The starting design is an 81-residue minibinder that lays several β-strands and their loops against the phage XkdN-like protein.

Target sequence: MTEDEKKATVRKYENDILGGLMAAAAYKTDAEEAVPIEIKRNGAVVLSFRIRPMGEDEYLKCKKDNTNYKRNKQLGTRVAESVDAARYRAQLIYEATVEEDRDKIWDNRDAWKNLNVLNGTDLVEVVLKSGEKDEILAKLDEISGYQPTMEDVAKN

Starting binder: SDIEFRGQELDFRPRQSGDRKYSSAIYYDPNDGDTPAFAIYRYTDDDGEEKFAVRDAYDNNVLYNADDVDDALEIMDDALQ

Predicted complex (target, then binder):
């Protein structure tokens, strides 16, 4: 069934449970679901990229992946301490950025060198202001249909 | 910057993440000077004490907290053993 046929099926069968289930289950690419983000400084757009919806499992993975550890010098082991909320938020933006835009912007190796950062997530953290991240994350939550609870933030 | 690790001067640059101000430097792979191997972070904690943290490029979803610069350098040195 083509994308146009899937859309027509949903419109024709708005009261039809099967048509609704088929439309909801239809696969869409990141580009088809993505929304644009513009970063403005002094009235000019300095950065533009697209973000795509993220699943609950992807949010939880980003939270888990940003666990801070303390090295035990005597034993050479590591102990979980806390979740780095600031880096978690940066990683959400990095992962939500559609792959084509992420490759050009956040994974730009010349930018890493010039801005002295380790990777794309660190680049997001350095480049974007807190209010810009807040606005992007609010949009991400909206398009994803996922709203992390305070319990989810505190789990690690 | 006066801090060196394995022949590289660590160029700490001021950074801000949210409301937190810190500085960071990158230790580059000695065999490929454009490839980051570690990030070192330097900040002041709530008690006014200078603290450090290290992130390894091969385990970059983990941040190791360090109580001083010697602890941070040891973390990197141990990872390169």
């Amino acid at each position: 069934m083509t994308e146009d046929e899937k859309k027509a099926t949903v419109r024709k069968y708005e009261n039809d449970i099967l048509g609704g289930l088929m439309a909801a289950a239809a696969y869409k690419t990141d580009a088809e679901e993505a929304v644009p983000i513009e970063i403005k400084r002094n009235g000019a757009v300095v950065l533009s990229f697209r973000i795509r919806p993220m699943g609950e499992d992807e949010y939880l993975k980003c939270k888990k992946d940003n666990t801070n550890y303390k090295r035990n010098k005597q034993l050479g082991t590591r102990v979980a301490e806390s979740v780095d909320a600031a880096r978690y938020r940066a990683q959400l933006i990095y992962e939500a950025t559609v792959e084509e835009d992420r490759d050009k912007i956040w994974d730009n190796r010349d930018a890493w060198k010039n801005l002295n950062v380790l990777n794309g997530t660190d680049l997001v953290e350095v480049v974007l202001k807190s209010g810009e991240k807040d606005e992007i994350l609010a949009k991400l939550d909206e398009i994803s249909g996922y709203q992390p609870t305070m319990e989810d933030v505190a789990k690690n | 910057s006066d801090i060196e690790f394995r022949g590289q001067e660590l160029d700490f640059r001021p950074r801000q993440s949210g409301d937190r101000k810190y500085s960071s430097a990158i230790y580059y792979d000695p065999n490929d000077g454009d490839t980051p191997a570690f990030a070192i972070y330097r900040y002041t904690d709530d008690d006014g004490e200078e603290k450090f943290a290290v992130r390894d490029a091969y385990d970059n979803n983990v941040l190791y907290n360090a109580d001083d610069v010697d602890d941070a350098l040891e973390i990197m040195d141990d990872a390169l053993q």

All structures and binding outcomes here come from computation, not measurement.

The binder sits on two main patches. At one, binder I26, P36, A39 and A57 gather around L118 in a target loop, while binder Y41 and S17 hydrogen-bond to D122 and E125 on the target helix that follows. At the other, binder L63 and N65 pair backbone to backbone with Y69 on a target strand. Salt bridges, including binder R20 to target D84 and binder D34 to target K113, add to the interface.

## Step 1: L63A

Binder L63, on the pairing strand, rests against target N68 and shares a backbone hydrogen bond with Y69. The L63A variant is predicted to bind the target better and becomes the current lead. A63 keeps no steady contact, but others rearrange: binder R15 trades the target's L115 backbone for a salt bridge with D122, and binder D59 switches from target R78 to R87 and N119. A smaller side chain may let the interface settle more favorably.

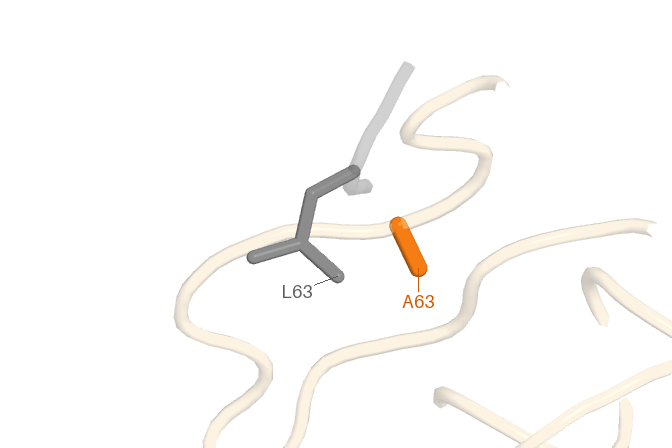
L63A, with the old binder laid onto the new pose; close-ups show old side chains gray, new ones orange and any target residues blue. In every panel, a dashed line is a polar contact in that particular model; a bond that most other predictions lack is treated as absent in the text.

## Step 2: S17W

The binder's strand residue S17 touches and hydrogen-bonds to target E125. As far as predicted binding goes, S17W is very detrimental. The tryptophan still meets E125, but without the hydrogen bond; the pose shifts and binder R15 loses its bridge to target D122. The ring probably needs more room than this spot offers.

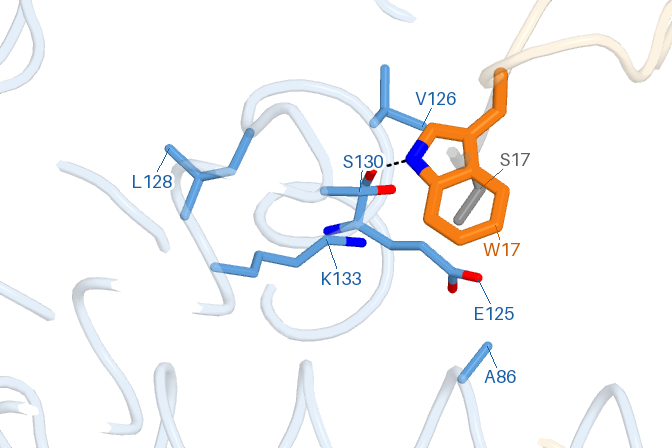
S17W with target A86, E125, V126, L128, S130 and K133.

## Step 3: Q16W

Binder Q16, on the same strand, only grazes target E125 and V126. Q16W on the binder sends predicted binding far down from the current lead. No reliable pose emerges, and glutamine's faint contacts do not explain so large a loss.

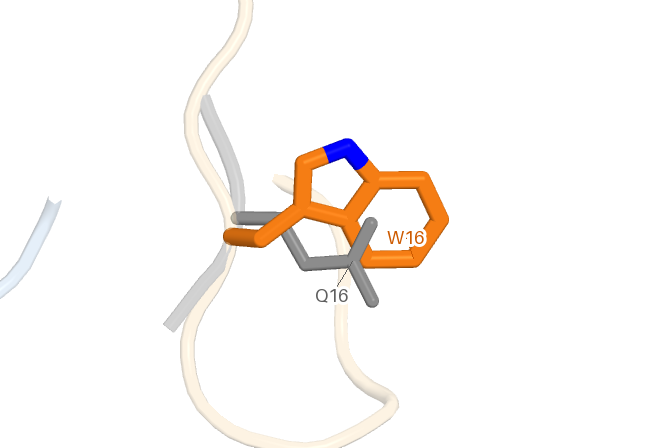
Q16W, laid onto the earlier design's pose.

## Step 4: D34G

D34, in a binder loop, forms a salt bridge with target K113. Predicted binding after D34G is worse than that of the current lead. Glycine hardly reaches K113, and binder S24 loses its hydrogen bonds to target N116. A more flexible loop may be unsettling the nearby contacts.

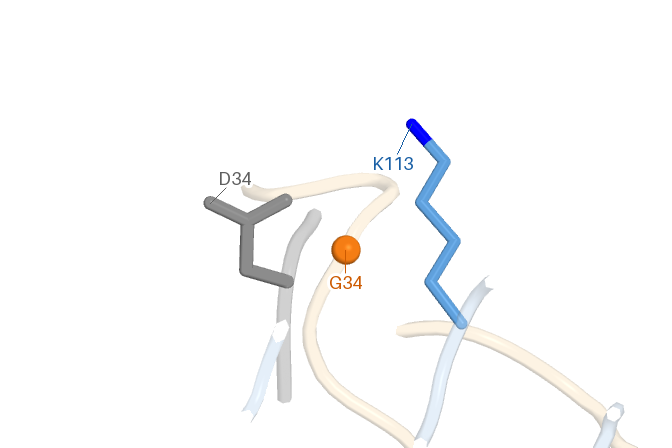
D34G beside target K113.

## Step 5: I26R

From a binder strand, I26 lies against N116 and V117 of the target loop. The verdict on the I26R variant is that it is predicted to bind much worse. It cannot be placed with confidence; a long, charged side chain is probably a poor substitute for compact hydrophobic packing here.

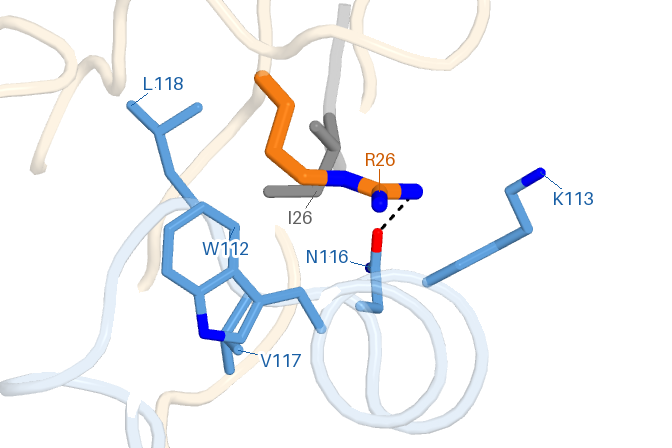
I26R with target W112, K113, N116, V117 and L118.

## Step 6: P36I

The binder's loop residue P36 nestles against target W112 and L118. For modelled binding, P36I is strongly detrimental. The complex has no dependable pose. Isoleucine is also nonpolar, so what matters may be proline's compact ring or its restraint on the backbone.

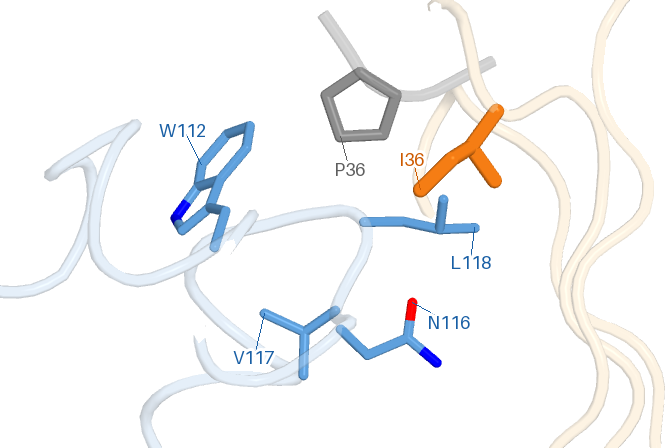
P36I with target W112, N116, V117 and L118.

## Step 7: S17A/A57I

Binder S17 hydrogen-bonds to target E125, while A57, in a binder loop, brushes target L118. S17A/A57I leaves predicted binding about flat against the current lead and is not kept. A17 all but loses E125, I57 makes a backbone hydrogen bond to target N119, and binder I26 picks up L118. Gains and losses may cancel, though neither change is tested alone.

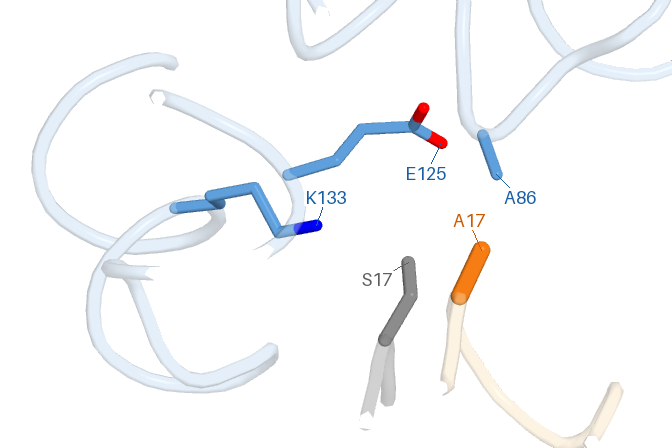
S17A with target A86, E125 and K133.

## Step 8: A39V

A39 points from a binder strand onto target L118. Computed binding after A39V is far worse than that of the current lead. The pose becomes uncertain, suggesting that L118 sits too close to allow even valine's small branch.

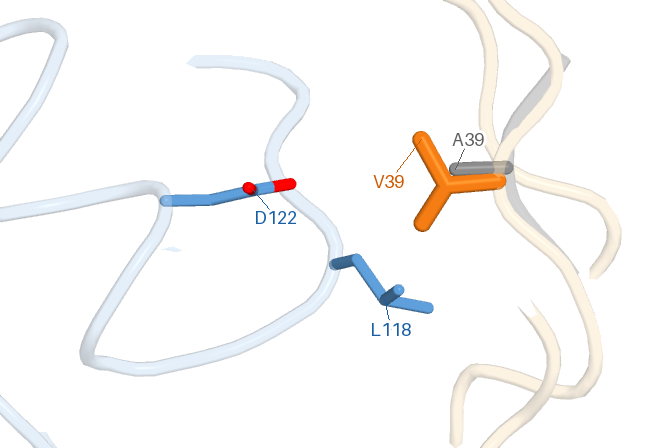
A39V, laid onto the earlier pose, with target L118 and D122.

## Step 9: G33D/D59E

Both positions lie in binder loops: the G33 backbone hydrogen-bonds to target K113, and D59 engages target R87 and N119. The G33D/D59E variant is expected to bind the target much worse. No trustworthy pose remains. Losing glycine's backbone freedom or lengthening the acid could be responsible, and the two cannot be separated.

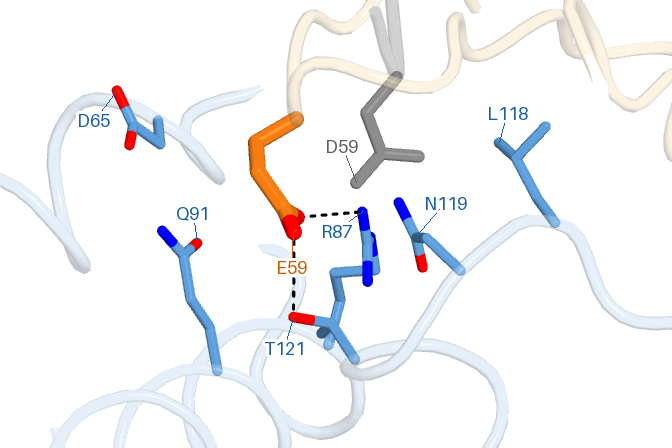
D59E with target D65, R87, Q91, L118, N119 and T121.

## Step 10: D11E/A25K

The binder's loop residue D11 and strand residue A25 each skim target N116. As far as predicted binding goes, D11E/A25K is detrimental. Neither new residue holds a target contact, although binder Y22 and I26 gain packing on target E125 and L118, respectively. The contacts leave the decline unexplained.

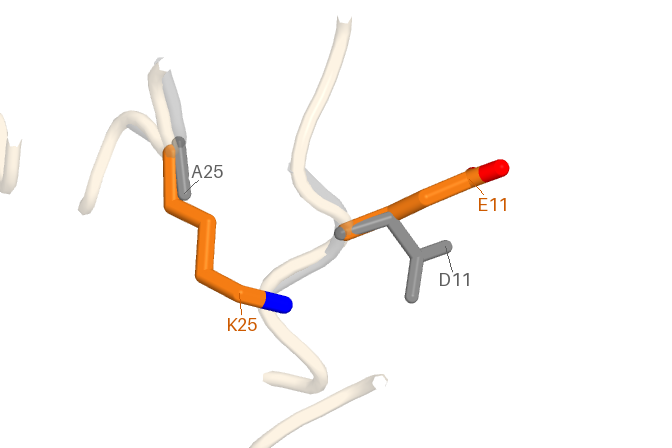
D11E/A25K, with the old binder laid onto the new pose.

## Step 11: P36W

Binder P36 again starts in contact with target W112 and L118. With P36W on the binder, predicted binding is sharply down from the current lead. As with isoleucine, no convincing pose appears, which supports a need for proline's shape over added hydrophobic surface.

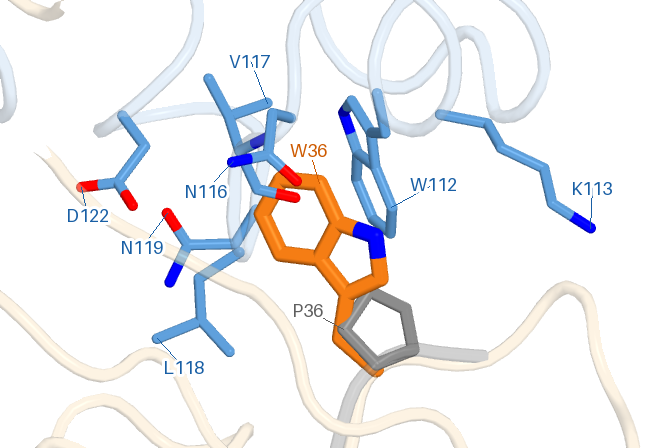
P36W, laid onto the earlier pose, with target residues including W112, K113 and L118.

## Step 12: R15F

The binder's strand residue R15 forms a salt bridge with target D122 and leans on V126. Predicted binding after R15F is far better than that of the current lead, which it replaces. The ring lies against target V117, D122, E125 and V126. Nearby, binder G18 and D19 gain backbone hydrogen bonds to target S130, and D19 pairs with target R89. Despite its acids, this patch seems to reward nonpolar cover of its valines more than a salt bridge.

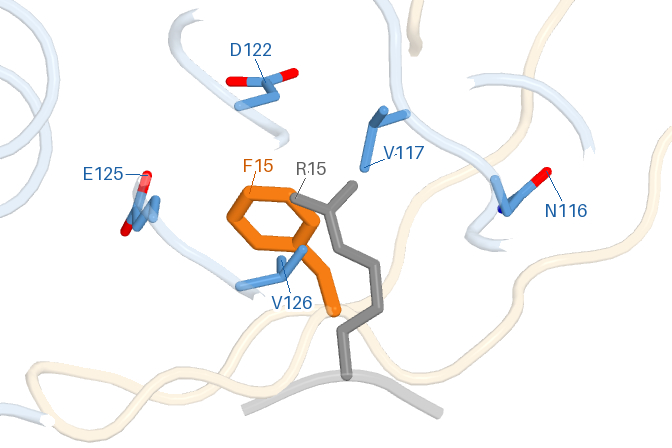
R15F with target N116, V117, D122, E125 and V126.

## Step 13: D34N

Binder D34 still pairs with target K113. The D34N variant is predicted to bind about the same and is not carried forward. Asparagine scarcely contacts K113, so the salt bridge looks dispensable, at least in this lead. The earlier cost of glycine may owe more to flexibility than to charge.

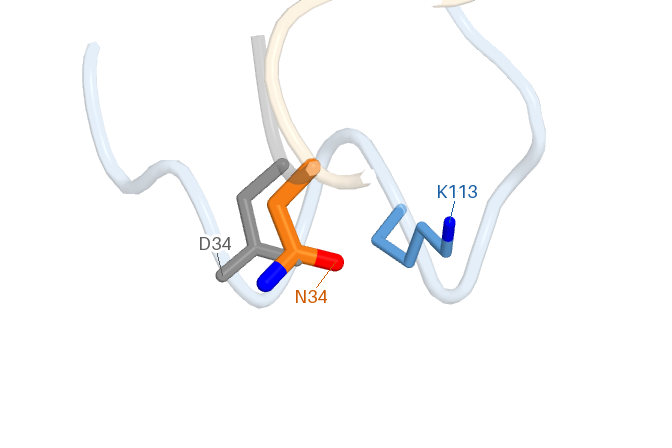
D34N beside target K113.

## Step 14: S24E

S24, on a binder strand, hydrogen-bonds with both the backbone and side chain of target N116. In terms of computed binding, S24E is severely detrimental. The binder finds no clear placement. Glutamate is probably too long for this close polar fit, and it lacks serine's hydroxyl donor.

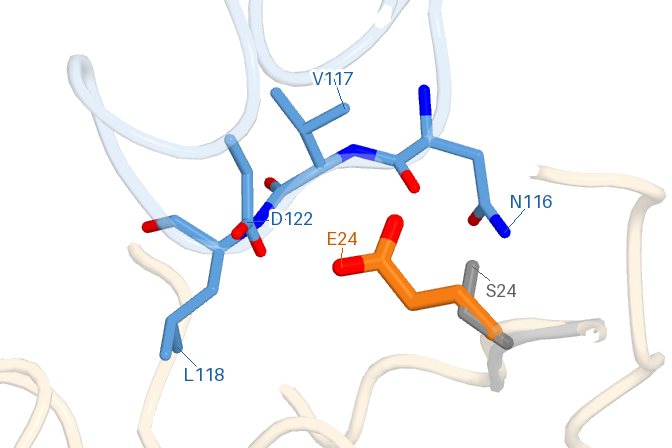
S24E, laid onto the earlier pose, with target N116, V117, L118 and D122.

## Step 15: Q16M

Binder Q16 now makes only glancing contact with target V126. Q16M leaves predicted binding about level with the current lead and is not kept. Methionine touches V126 just as lightly. The position seems to accept a flexible chain of similar size, though not tryptophan's bulky ring.

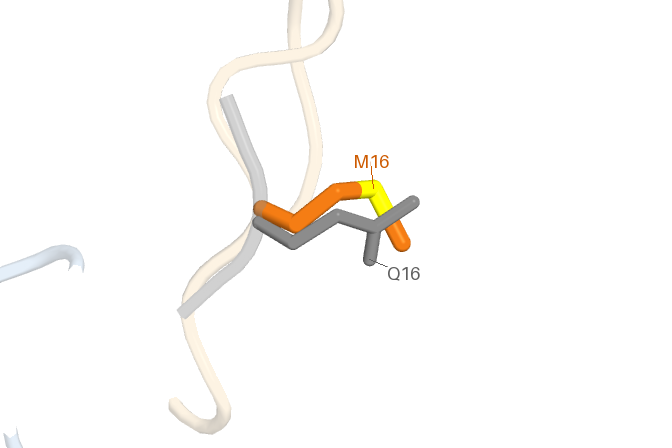
Close-up of Q16M.

## Step 16: R13T/R20I

On the binder's strands, R13 rests on target N116, while R20 bridges target D84 and E125 and touches A86. Predicted binding after R13T/R20I is worse than that of the current lead. T13 hydrogen-bonds to N116 and I20 meets target S82 and A86, but both bridges vanish, the pose shifts, and binder D19 loses target R89 and S130. Removing a positive charge between two acids is a plausible cause, although R20I is not isolated.

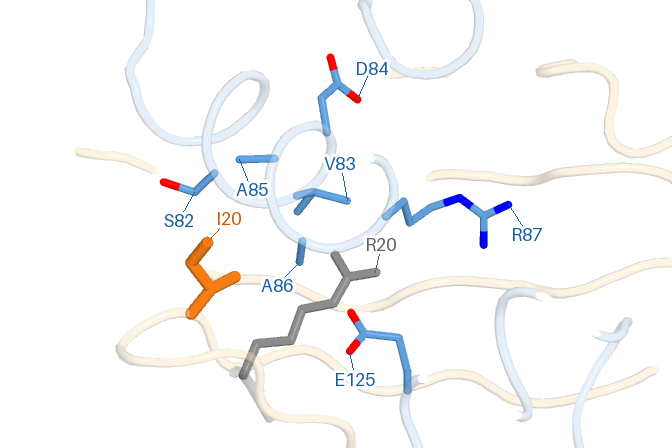
R20I with target residues including S82, D84, A86 and E125.

## Step 17: F15L/A63S

Binder F15 covers target V117, D122, E125 and V126, while binder A63 has no lasting contact. The F15L/A63S variant is predicted to bind better and becomes the current lead. L15 rests on target N116 and V126. S63 hydrogen-bonds to target N68 and R87 and restores backbone pairing with Y69. Binder Y22 gains target E125, while binder D59 loses R87 and N119. Serine may combine small size with useful polarity, but neither change can be credited alone.

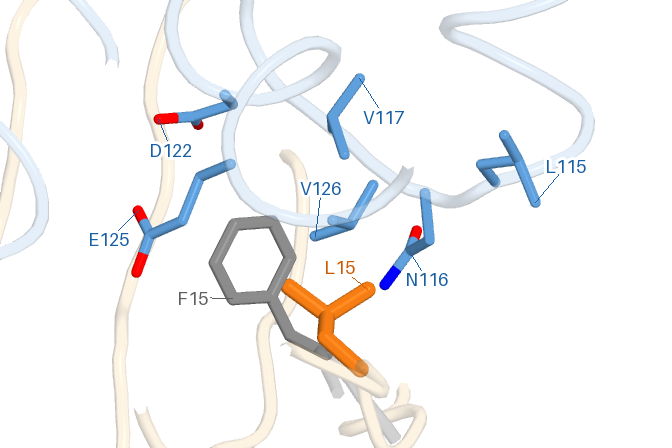
F15L with target L115, N116, V117, D122, E125 and V126.

## Step 18: A39F

Binder A39 remains against target L118. As far as modelled binding goes, A39F is highly detrimental. No credible pose is found. Together with valine, this suggests there is room for little more than a methyl group.

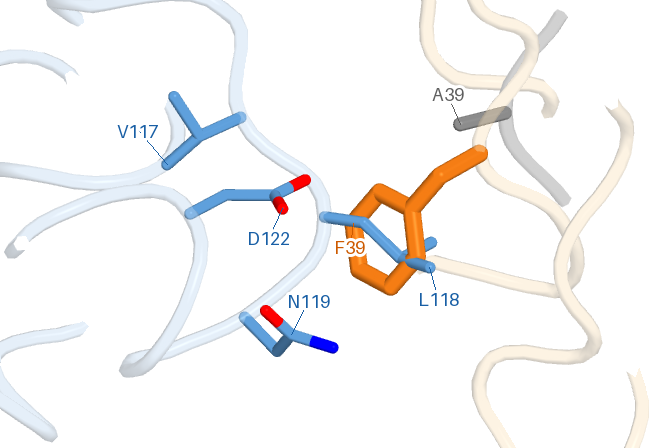
A39F, laid onto the earlier pose, with target V117, L118, N119 and D122.

## Step 19: D67E

D67, in a binder loop, forms a salt bridge with target K70. With D67E, predicted binding is roughly flat against the current lead, which stays. Glutamate holds no stable contact, so this bridge probably contributes little.

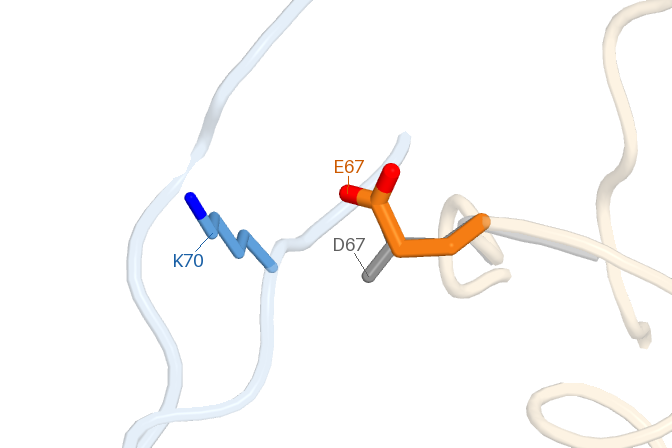
D67E beside target K70.

## What the predictions favor

The best design comes from step 17. It differs from the start by R15L/L63S and is predicted to bind far better.

Final binder: SDIEFRGQELDFRPLQSGDRKYSSAIYYDPNDGDTPAFAIYRYTDDDGEEKFAVRDAYDNNVSYNADDVDDALEIMDDALQ

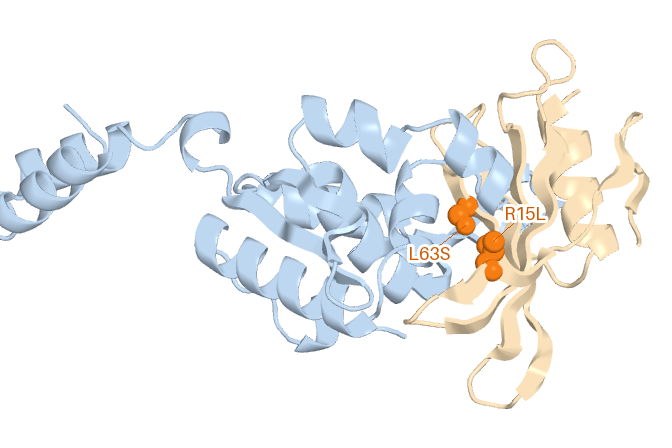
The final complex, with the target pale blue, the binder pale orange and side chains that differ from the start as orange spheres.

The predictions favor a close fit around the target's N116–L118 loop, supplied by a small hydroxyl at binder position 24, hydrophobic isoleucine at 26, proline at 36 and alanine at 39. Binder position 15 does best with a nonpolar side chain, leucine or phenylalanine, against target V126. Binder position 63 favors a small residue, with serine adding hydrogen bonds beside the strand pairing to target Y69. Binder R20 appears worth keeping between target D84 and E125, whereas the salt bridges from binder D34 and D67 seem optional.

The changes to avoid on the binder are extra bulk at 36 or 39, long charged side chains at 24 or 26, tryptophan at 16 or 17, and glycine at 34.